Engineer: The target is a DUF5666 domain-containing protein from Aeromonas.

Target sequence: MATEIDLEGKRQPILTAGQQFKLAGLASWDGEQLTINGIPFLLDGVTRFEGGLNQSTLGGRWVELDGIVNQGMNLVREVEPDVQDDELELTGTVSASDNSLWGYHAADGSLQRFAGQWVALDCDFDGNVVSNCRRDD

Starting binder: DRDRDRDRDRDRDEEEYLAAYILPKVAFRLIKRLSRPGFRGPRSRYLLRRLERLYNRQDAYFRRGDRRYREVYRRLARMVEAVQDYLRSQ

This is the structural model for those sequences.
């Protein structure tokens, strides 16, 4: 996790020591809340929007999010334009209860071995489910 | 920002800029896939070398604001499609 401090006479936000996440997916924006696969992500004044994106252009676009999970909130630090592909890069805690990561369910057992763990994975993706998830090293 | 013709030109420039962020990400993922052990034949080696070359050139032009990134972008996009077709045929 990169920590930013005031190095040039300007106050910068200090990133908290939380679990960093990364995912891509189809953004839904209702004017107040960003969701991907029904999961809420919090945008704030320090969120970086790349590629000319902004809050008014997010909805309906495939995006990549980077951020920090802090006290149960998915705080987005960066939003980038992306495109649906036949692989997904996912970093986060694998759900033990429904064999999923960021709302993407696995068609095979490749997420199950990571249940409850924070991991960075590459997964095959068919537009609906993931499979053949493996550590991104 | 106020002229409707300028608004349409701005929208197209923004869409081109947005696409220029996406294409390198896709290209990099394909480079990673072609670098896997299962792709060692002359066809896959050719595709990998060409994709890497176009990826690096696009990145260089884009970072320094060189408008030639648009021409390289088209070539990179066609190479990405060719690699995707190749991978689907495997």
């Amino acid at each position: 996790m990169a920590t930013e401090i005031d190095l040039e006479g300007k106050r910068q936000p200090i990133l908290t020591a939380g679990q960093q996440f990364k995912l891509a997916g189809l953004a839904s924006w209702d004017g107040e809340q960003l969701t991907i696969n029904g999961i809420p992500f919090l945008l704030d004044g320090v969120t970086r929007f790349e590629g000319g994106l902004n809050q008014s252009t997010l909805g309906g676009r495939w995006v990549e999010l980077d951020g920090i999970v802090n006290q149960g909130m998915n705080l987005v630090r960066e939003v980038e334009p992306d495109v649906q592909d036949d692989e997904l890069e996912l970093t986060g805690t694998v759900s033990a209860s429904d064999n999923s990561l960021w709302g993407y369910h696995a068609a095979d057992g490749s997420l199950q071995r990571f249940a409850g763990q924070w991991v960075a994975l590459d997964c095959d993706f068919d537009g609906n489910v993931v499979s053949n998830c493996r550590r991104d090293d | 920002d106020r002229d409707r013709d300028r608004d349409r030109d701005r929208d197209r420039d923004e869409e081109e800029y947005l696409a220029a962020y996406i294409l390198p990400k896709v290209a990099f993922r394909l480079i990673k896939r072609l670098s896997r052990p299962g792709f060692r034949g002359p066809r896959s080696r050719y595709l990998l070398r060409r994709l890497e070359r176009l990826y690096n050139r696009q990145d260089a032009y884009f970072r320094r604001g060189d408008r030639r990134y648009r021409e390289v972008y088209r070539r990179l996009a066609r190479m990405v499609e060719a690699v995707q077709d190749y991978l689907r045929s495997q």

Analyst: Every structure and outcome here comes from comparing computed predictions, not from measurement.

Engineer: Is Arg29Glu/Arg36Leu/Gln84Lys an upgrade over the starting binder?

Analyst: No, it's a predicted downgrade, with no reliable pose. The binder's Arg29, on helix 1, forms salt bridges with target Asp82 and Asp85, and its loop residue Arg36 pairs with target Glu87. Reversing one charge and removing the other probably suits this acidic surface poorly. Binder Gln84, on helix 3, has no steady contact to lose.

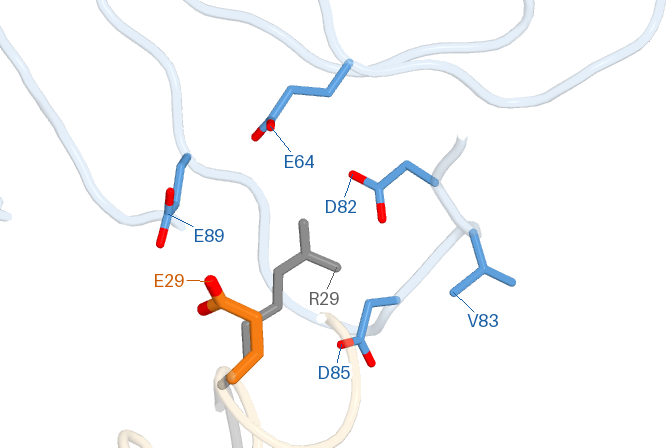
Arg29Glu laid onto the earlier pose, with the old side chain gray, the new one orange, and target residues including Asp82 and Asp85 blue. In every panel, a dashed line is a polar contact in that particular model; the text follows the consensus of the predictions, so the two can differ.

Engineer: Is the Leu18Met/Arg29Val/Arg33Asp variant a weaker or stronger partner for the target?

Analyst: Much weaker, the predictions suggest, and its placement is uncertain. In the incumbent, our best design so far, Leu18 rests against target Gly51, Leu53 and Pro81, while Arg33 pairs with target Asp86 and Glu87. Aspartate would face like charges and valine cannot replace Arg29's bridges, though the swaps' effects can't be separated.

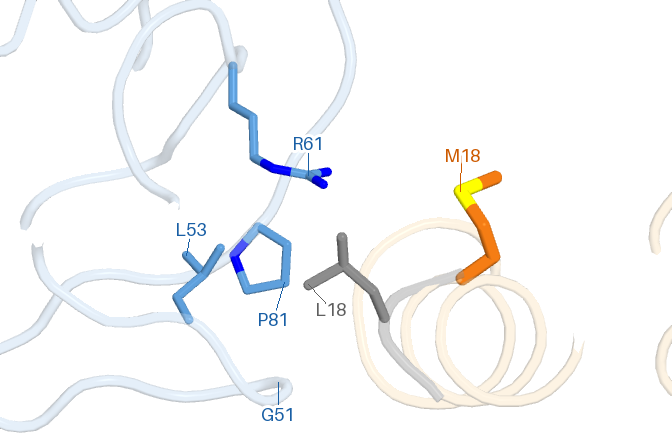
Leu18Met laid onto the earlier pose, beside target Gly51, Leu53, Arg61 and Pro81.

Engineer: Which direction does binding move with Lys25Gln?

Analyst: Sharply downward in the prediction. Binder Lys25, on helix 1, bridges to target Glu64 and Glu80 and lies against Asp82. Glutamine is polar but neutral, and no convincing complex emerges. Since this swap comes alone, it points to the positive charge as important.

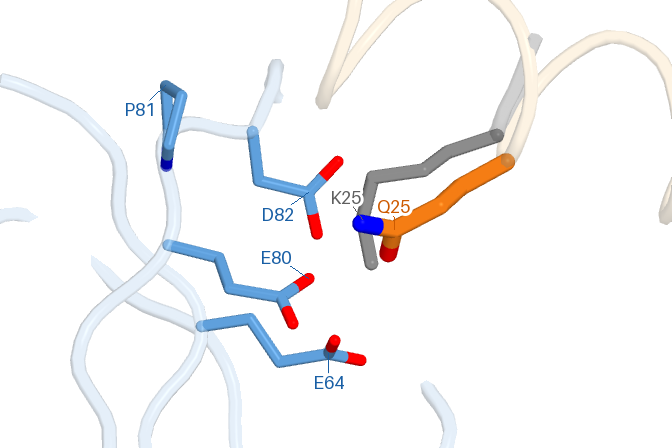
Lys25Gln laid onto the earlier pose, with target Glu64, Glu80, Pro81 and Asp82.

Engineer: Is Tyr17Asn/Ile22Arg an upgrade over the incumbent?

Analyst: No, it's a large predicted downgrade, without a dependable pose. On binder helix 1, Tyr17 covers target Gly51, and Ile22 nestles against target Pro81, Asp82 and Val83. Both swaps put polar groups in place of hydrophobic surface, so lost packing is a plausible cause, despite the added positive charge.

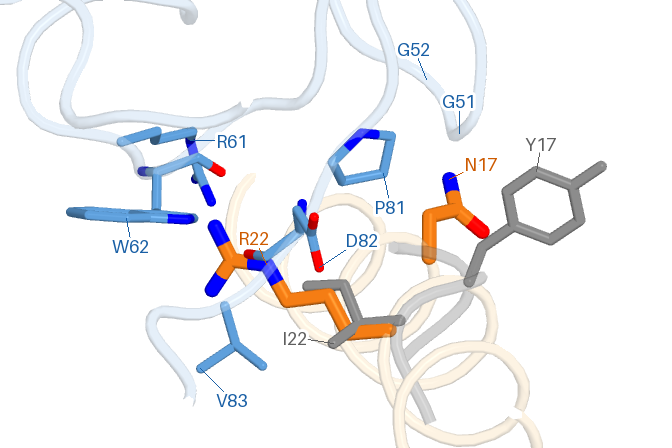
Ile22Arg and Tyr17Asn laid onto the earlier pose, near target Gly51, Pro81, Asp82 and Val83.

Engineer: Does Tyr21Arg make a weaker or stronger partner?

Analyst: Weaker, as modelled. The binder's Tyr21 ring lies on target Glu50, Gly51 and Pro81, whereas the arginine variant can't be placed with confidence. Glycine and proline offer surfaces that probably suit a flat ring better than a flexible, charged chain.

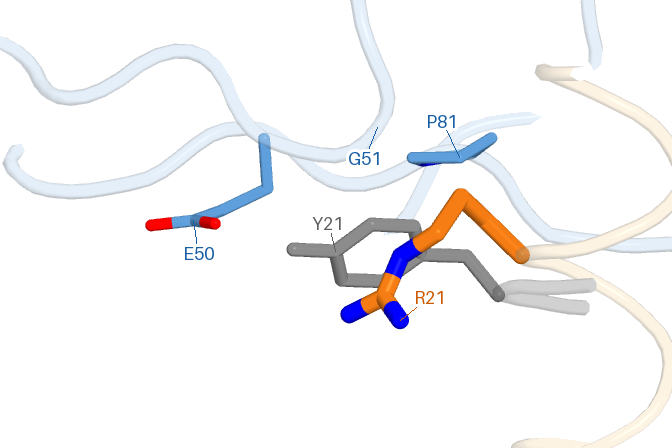
Tyr21Arg with target Glu50, Gly51 and Pro81.

Engineer: Which way does binding go with Arg29Lys?

Analyst: Downward, by prediction, and the pose becomes uncertain. The charge is retained, so charge alone seems insufficient. Arginine reaches farther and spreads its hydrogen-bond donors over a broad guanidinium group, which may let it engage target Asp82 and Asp85 together.

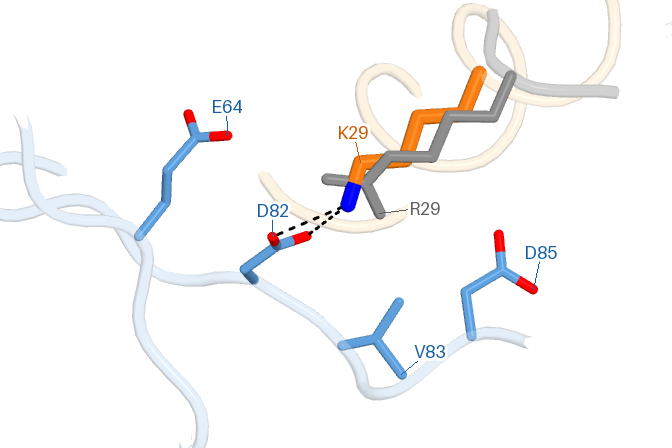
Arg29Lys with target Glu64, Asp82, Val83 and Asp85.

Engineer: Is Glu15Thr/Val26Thr an upgrade for binding?

Analyst: No, it's a computed downgrade, with no trustworthy placement. On the incumbent's helix 1, Glu15 pairs with target Arg61, and Val26 grazes target Val83 and Asp85. The swaps remove a charge at one site and add a hydroxyl at the other; either could be responsible.

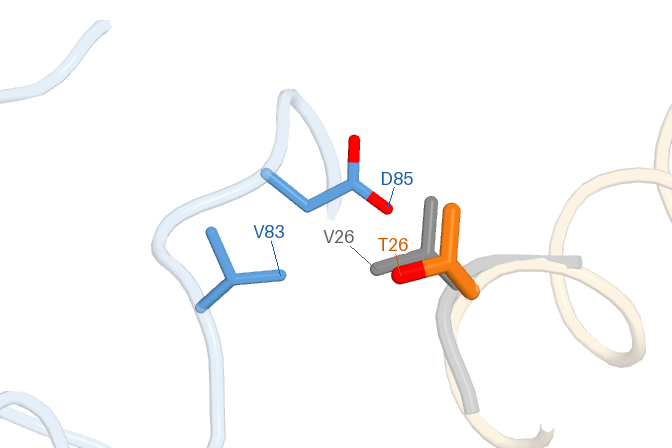
Val26Thr beside target Val83 and Asp85.

Engineer: Is the Tyr21Lys/Arg33Tyr variant a weaker or stronger partner?

Analyst: Far weaker, it appears from the prediction, which settles on no clear pose. The binder gives up its ring against target Gly51 and Pro81, along with its charge facing target Asp86 and Glu87. Ring and positive charge effectively trade places, probably leaving each opposite the less suitable patch.

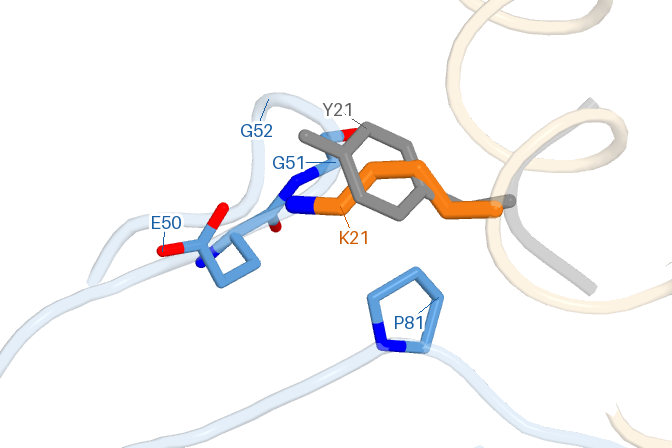
Tyr21Lys laid onto the earlier pose, near target Glu50, Gly51, Gly52 and Pro81.

Engineer: Which direction does binding move with Val80Lys?

Analyst: Upward in the prediction, making this the new incumbent. Binder position 80, on helix 3, has no steady target contact with either side chain. Elsewhere, binder Arg33 gains a salt bridge to target Asp85, and binder Arg43 to target Asp86. The effect looks indirect, perhaps through a shift in the helices or greater attraction to an acidic target.

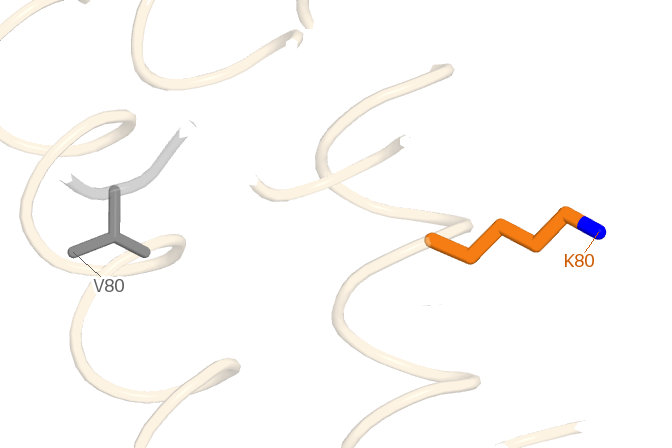
Val80Lys with the old binder laid onto the new pose and no target residue close enough to draw.

Engineer: Is Arg33Lys/Arg36Gln/Arg43Lys an upgrade over that incumbent?

Analyst: No, it's a predicted downgrade. Binder Arg33 bridges to target Asp85, Asp86 and Glu87, but lysine keeps only Glu87. Binder Gln36 loses the Glu87 bridge and just brushes target Asp136. On helix 2, binder position 43 switches from target Asp86 to Glu87 and Asp124. Thinner coverage of the acidic stretch may explain this round.

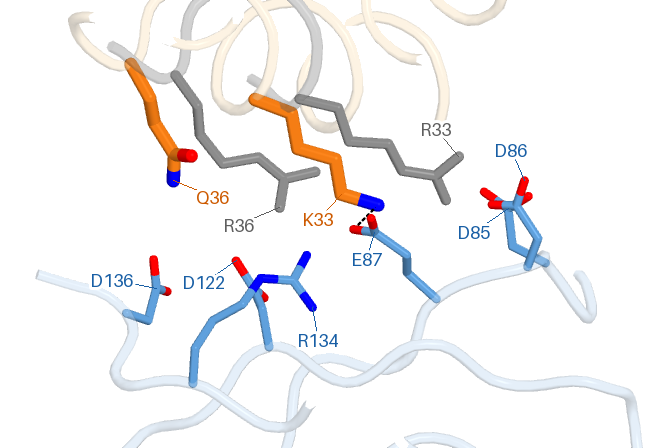
Arg33Lys and Arg36Gln with target residues including Asp85, Asp86, Glu87 and Asp136.

Engineer: Does Glu15Leu/Ile22Glu/Arg50Thr give a weaker or stronger partner?

Analyst: Much weaker, as computed, with no credible pose. The swaps remove the charges pairing binder Glu15 with target Arg61 and binder Arg50, on helix 2, with target Asp85. They also put an acid where Ile22 meets target Pro81, Asp82 and Val83. Repulsion and lost packing could both contribute.

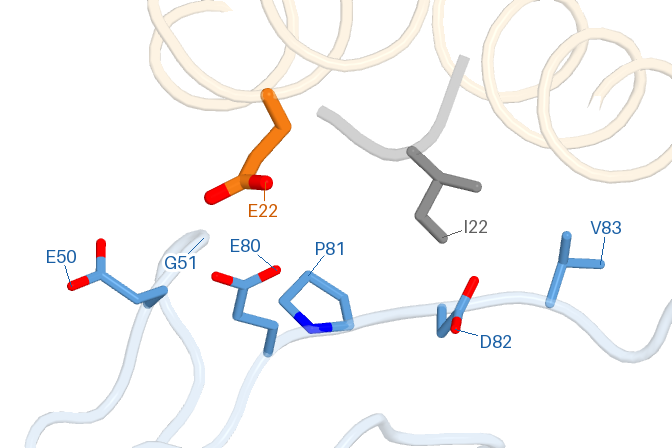
Ile22Glu laid onto the earlier pose, near target Glu80, Pro81, Asp82 and Val83.

Engineer: Where does binding move with Tyr21Phe/Pro24Met?

Analyst: Upward, as modelled, and both swaps carry forward. Binder Phe21 keeps target Gly51 and Pro81 and adds Glu50 and Glu80. Binder position 24 has no lasting contact before or after, but removing proline may regularize helix 1. Either swap could be helping, and the gain comes despite lost bridges from binder Glu15, Lys32 and Arg43 to target Arg61, Asp136 and Asp86, respectively.

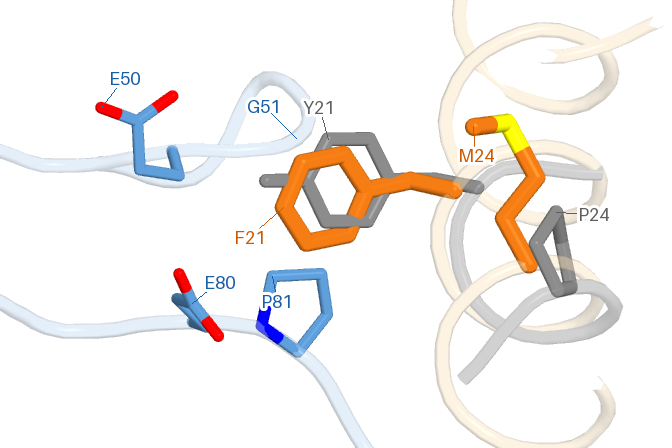
Tyr21Phe and Pro24Met with target Glu50, Gly51, Glu80 and Pro81.

Engineer: Is Arg29Phe an upgrade over the incumbent?

Analyst: No, it's a steep predicted downgrade, and the binder has no reliable placement. Phenylalanine offers bulk but cannot form salt bridges with target Asp82 and Asp85. Together with the lysine round, this suggests the site favors both arginine's charge and its shape.

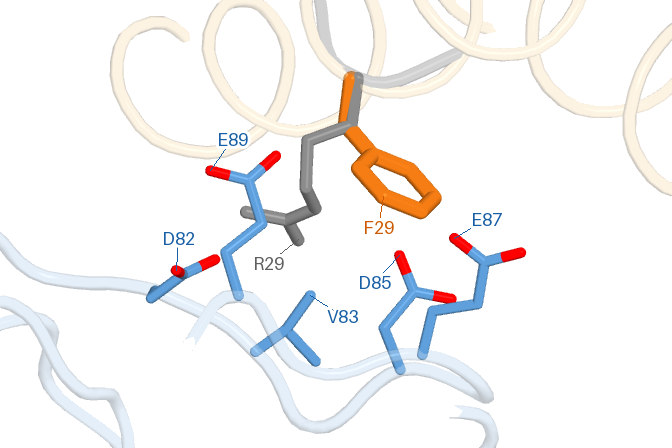
Arg29Phe laid onto the earlier pose, with target residues including Asp82, Val83 and Asp85.

Engineer: Is the Glu14Arg/Leu18Ile/Ala19Gln variant a weaker or stronger partner?

Analyst: Stronger, the prediction indicates, so it becomes the incumbent. On helix 1, binder Ile18 keeps target Arg61 and Pro81 and trades Leu53 for Gly52. Binder Arg14 newly skims target Gly52, Asn54 and Thr57, and binder Gln19 grazes Arg61. The binder's Glu15 regains Arg61 and its Tyr17 reaches Gly52, while its Phe21 loses target Glu50 and its Arg36 loses target Asp122. This end of the helix may fit better, but no swap earns individual credit.

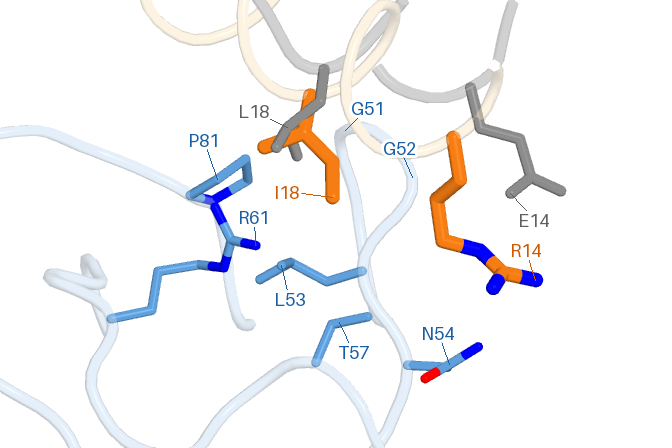
Leu18Ile and Glu14Arg with target residues including Gly52, Asn54, Thr57, Arg61 and Pro81.

Engineer: Which direction does binding move with Tyr73Asn?

Analyst: Far downward, by prediction. The contacts don't explain it: binder position 73, on helix 3, has no steady target contact either way, and binder Arg33 and Arg43 even gain bridges to target Asp85 and Asp86. Possibly the tyrosine supports the binder's own fold.

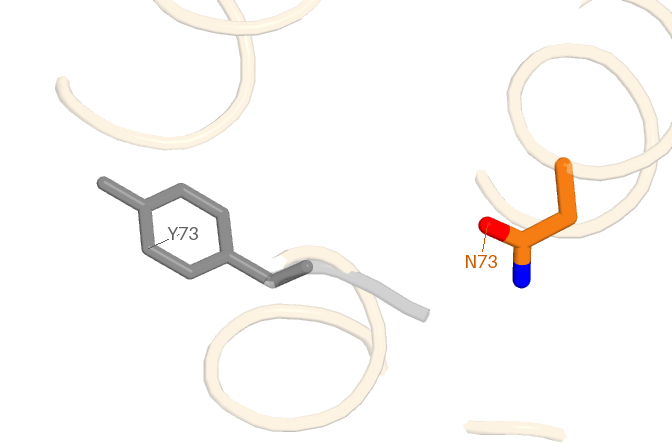
Tyr73Asn with the old binder laid onto the new pose and no target residue near enough to show.

Engineer: Is Glu15Gln/Ile22Val/Arg29Val an upgrade?

Analyst: No, it's a major computed downgrade. Binder Gln15 holds target Arg61 through a hydrogen bond instead of a salt bridge, and binder Val22 keeps isoleucine's neighbors. Binder Val29, however, loses target Asp82 and Asp85, and binder Lys32 and Arg36 let go of target Glu89 and Glu87, although binder Arg33 picks up Asp85. Earlier rounds make position 29 the likeliest cause.

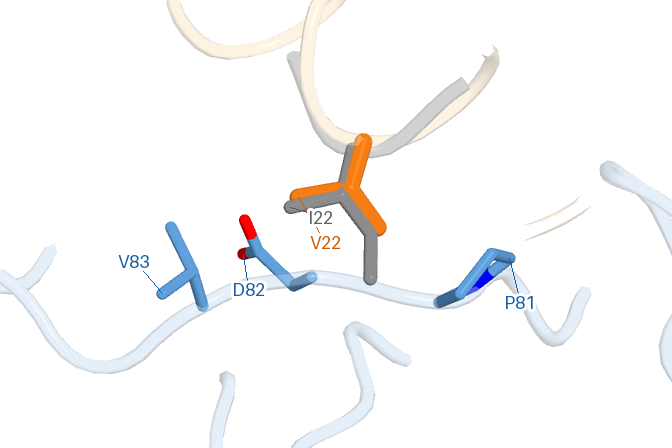
Ile22Val against target Pro81, Asp82 and Val83.

Engineer: Does Glu15Met/Ile18Thr/Lys32Arg make a weaker or stronger partner?

Analyst: Apparently neither; predicted binding is about level, so the incumbent stays. Binder Met15 loses target Arg61. Binder Thr18 gives up target Gly52 and Arg61 but keeps Pro81 and hydrogen-bonds to Gly51's backbone, while binder Arg32 preserves the bridge to target Glu89. New packing by binder Phe21 and Arg33 against target Glu50 and Glu87 may help offset the losses.

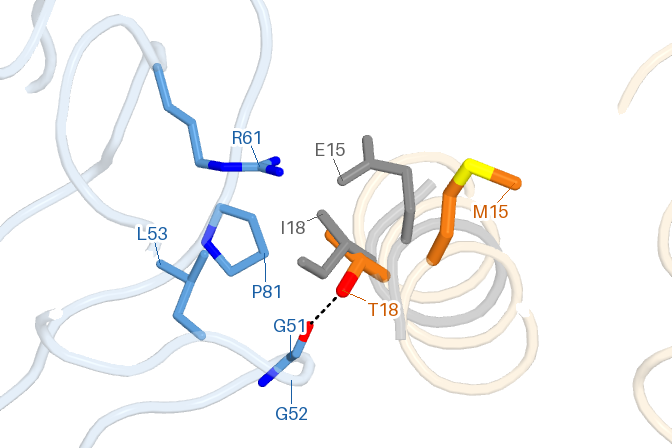
Ile18Thr and Glu15Met with target residues including Gly51, Arg61 and Pro81.

Engineer: Which way does binding move with Tyr17Arg/Phe62Tyr?

Analyst: Nowhere; the prediction stays about flat, and neither swap is kept. Binder Arg17 only brushes target Gly51 and Gly52, where tyrosine sits snugly. Perhaps in compensation, binder Tyr62 on helix 2 now grazes Gly51, binder Ile18 forms a backbone-to-backbone hydrogen bond with it, and binder Phe21 meets target Glu50.

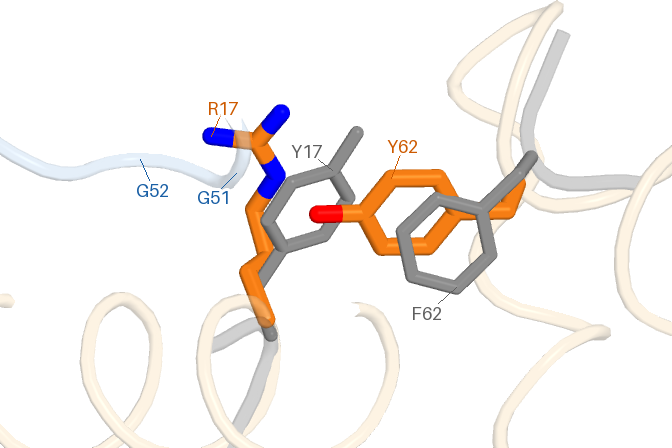
Tyr17Arg and Phe62Tyr beside target Gly51 and Gly52.

Engineer: Is Val26Met/Arg36Tyr an upgrade over the incumbent?

Analyst: No, it's a predicted downgrade. Binder Met26 makes fuller contact with target Val83 than valine does, but binder Tyr36 loses the bridge to target Glu87, and binder Arg29 loses target Asp85. Those losses seem to outweigh both the packing and any relief from removing a positive charge near target Arg134.

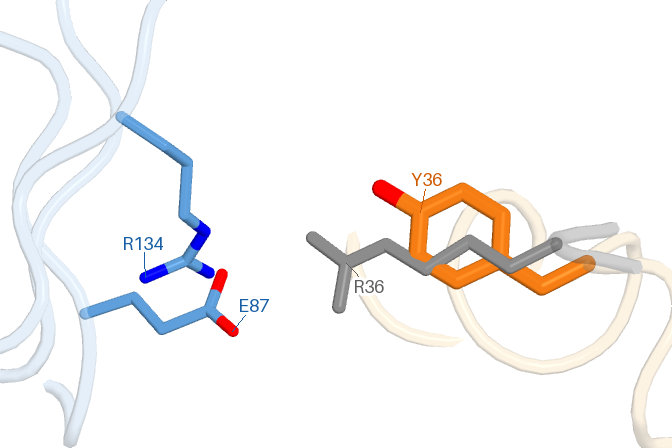
Arg36Tyr with target Glu87 and Arg134.

Engineer: Which design is best overall?

Analyst: The one carrying Glu14Arg/Leu18Ile/Ala19Gln/Tyr21Phe/Pro24Met/Val80Lys. It is predicted to bind far better than the start, with a confidently modelled interface.

Its sequence: DRDRDRDRDRDRDREEYIQAFILMKVAFRLIKRLSRPGFRGPRSRYLLRRLERLYNRQDAYFRRGDRRYREVYRRLARMKEAVQDYLRSQ

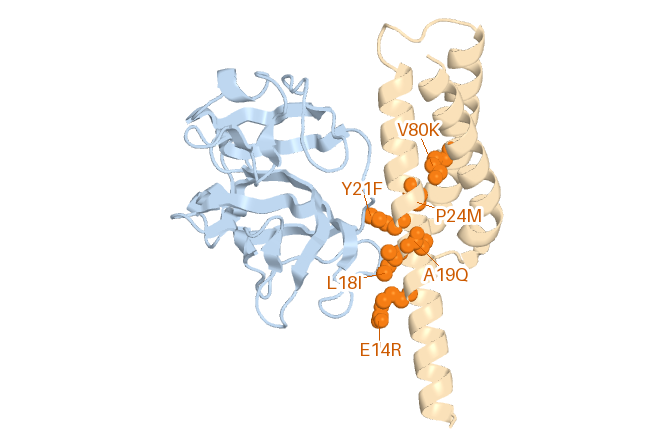
The whole final complex, with the target pale blue, the binder pale orange, and side chains that differ from the start as orange spheres.

Engineer: What does this target want from a binder?

Analyst: The predictions favor a helix with a hydrophobic patch followed by a run of positive charges. The binder's Lys25 faces target Glu64 and Glu80, and its Arg29 spans target Asp82 and Asp85; single swaps support both most directly. Binder Lys32, Arg33 and the loop's Arg36 continue the run against target Glu89, Asp86 and Glu87, respectively.

For the patch, they favor an aromatic ring at binder position 21, over target Gly51 and Pro81, and a branched hydrophobic residue at 22, against target Pro81 and Val83. Binder Glu15, Tyr17 and Ile18 complete the interface but seem more tolerant, since each changes in a round that comes out level.

They disfavor neutralizing Lys25, replacing Arg29 even with lysine, or putting a positive charge at 21. Combined swaps also caution against charges at 22 and against losing the arginines at 33 and 36. Away from the interface, they favor lysine at binder position 80 and keeping the tyrosine at 73.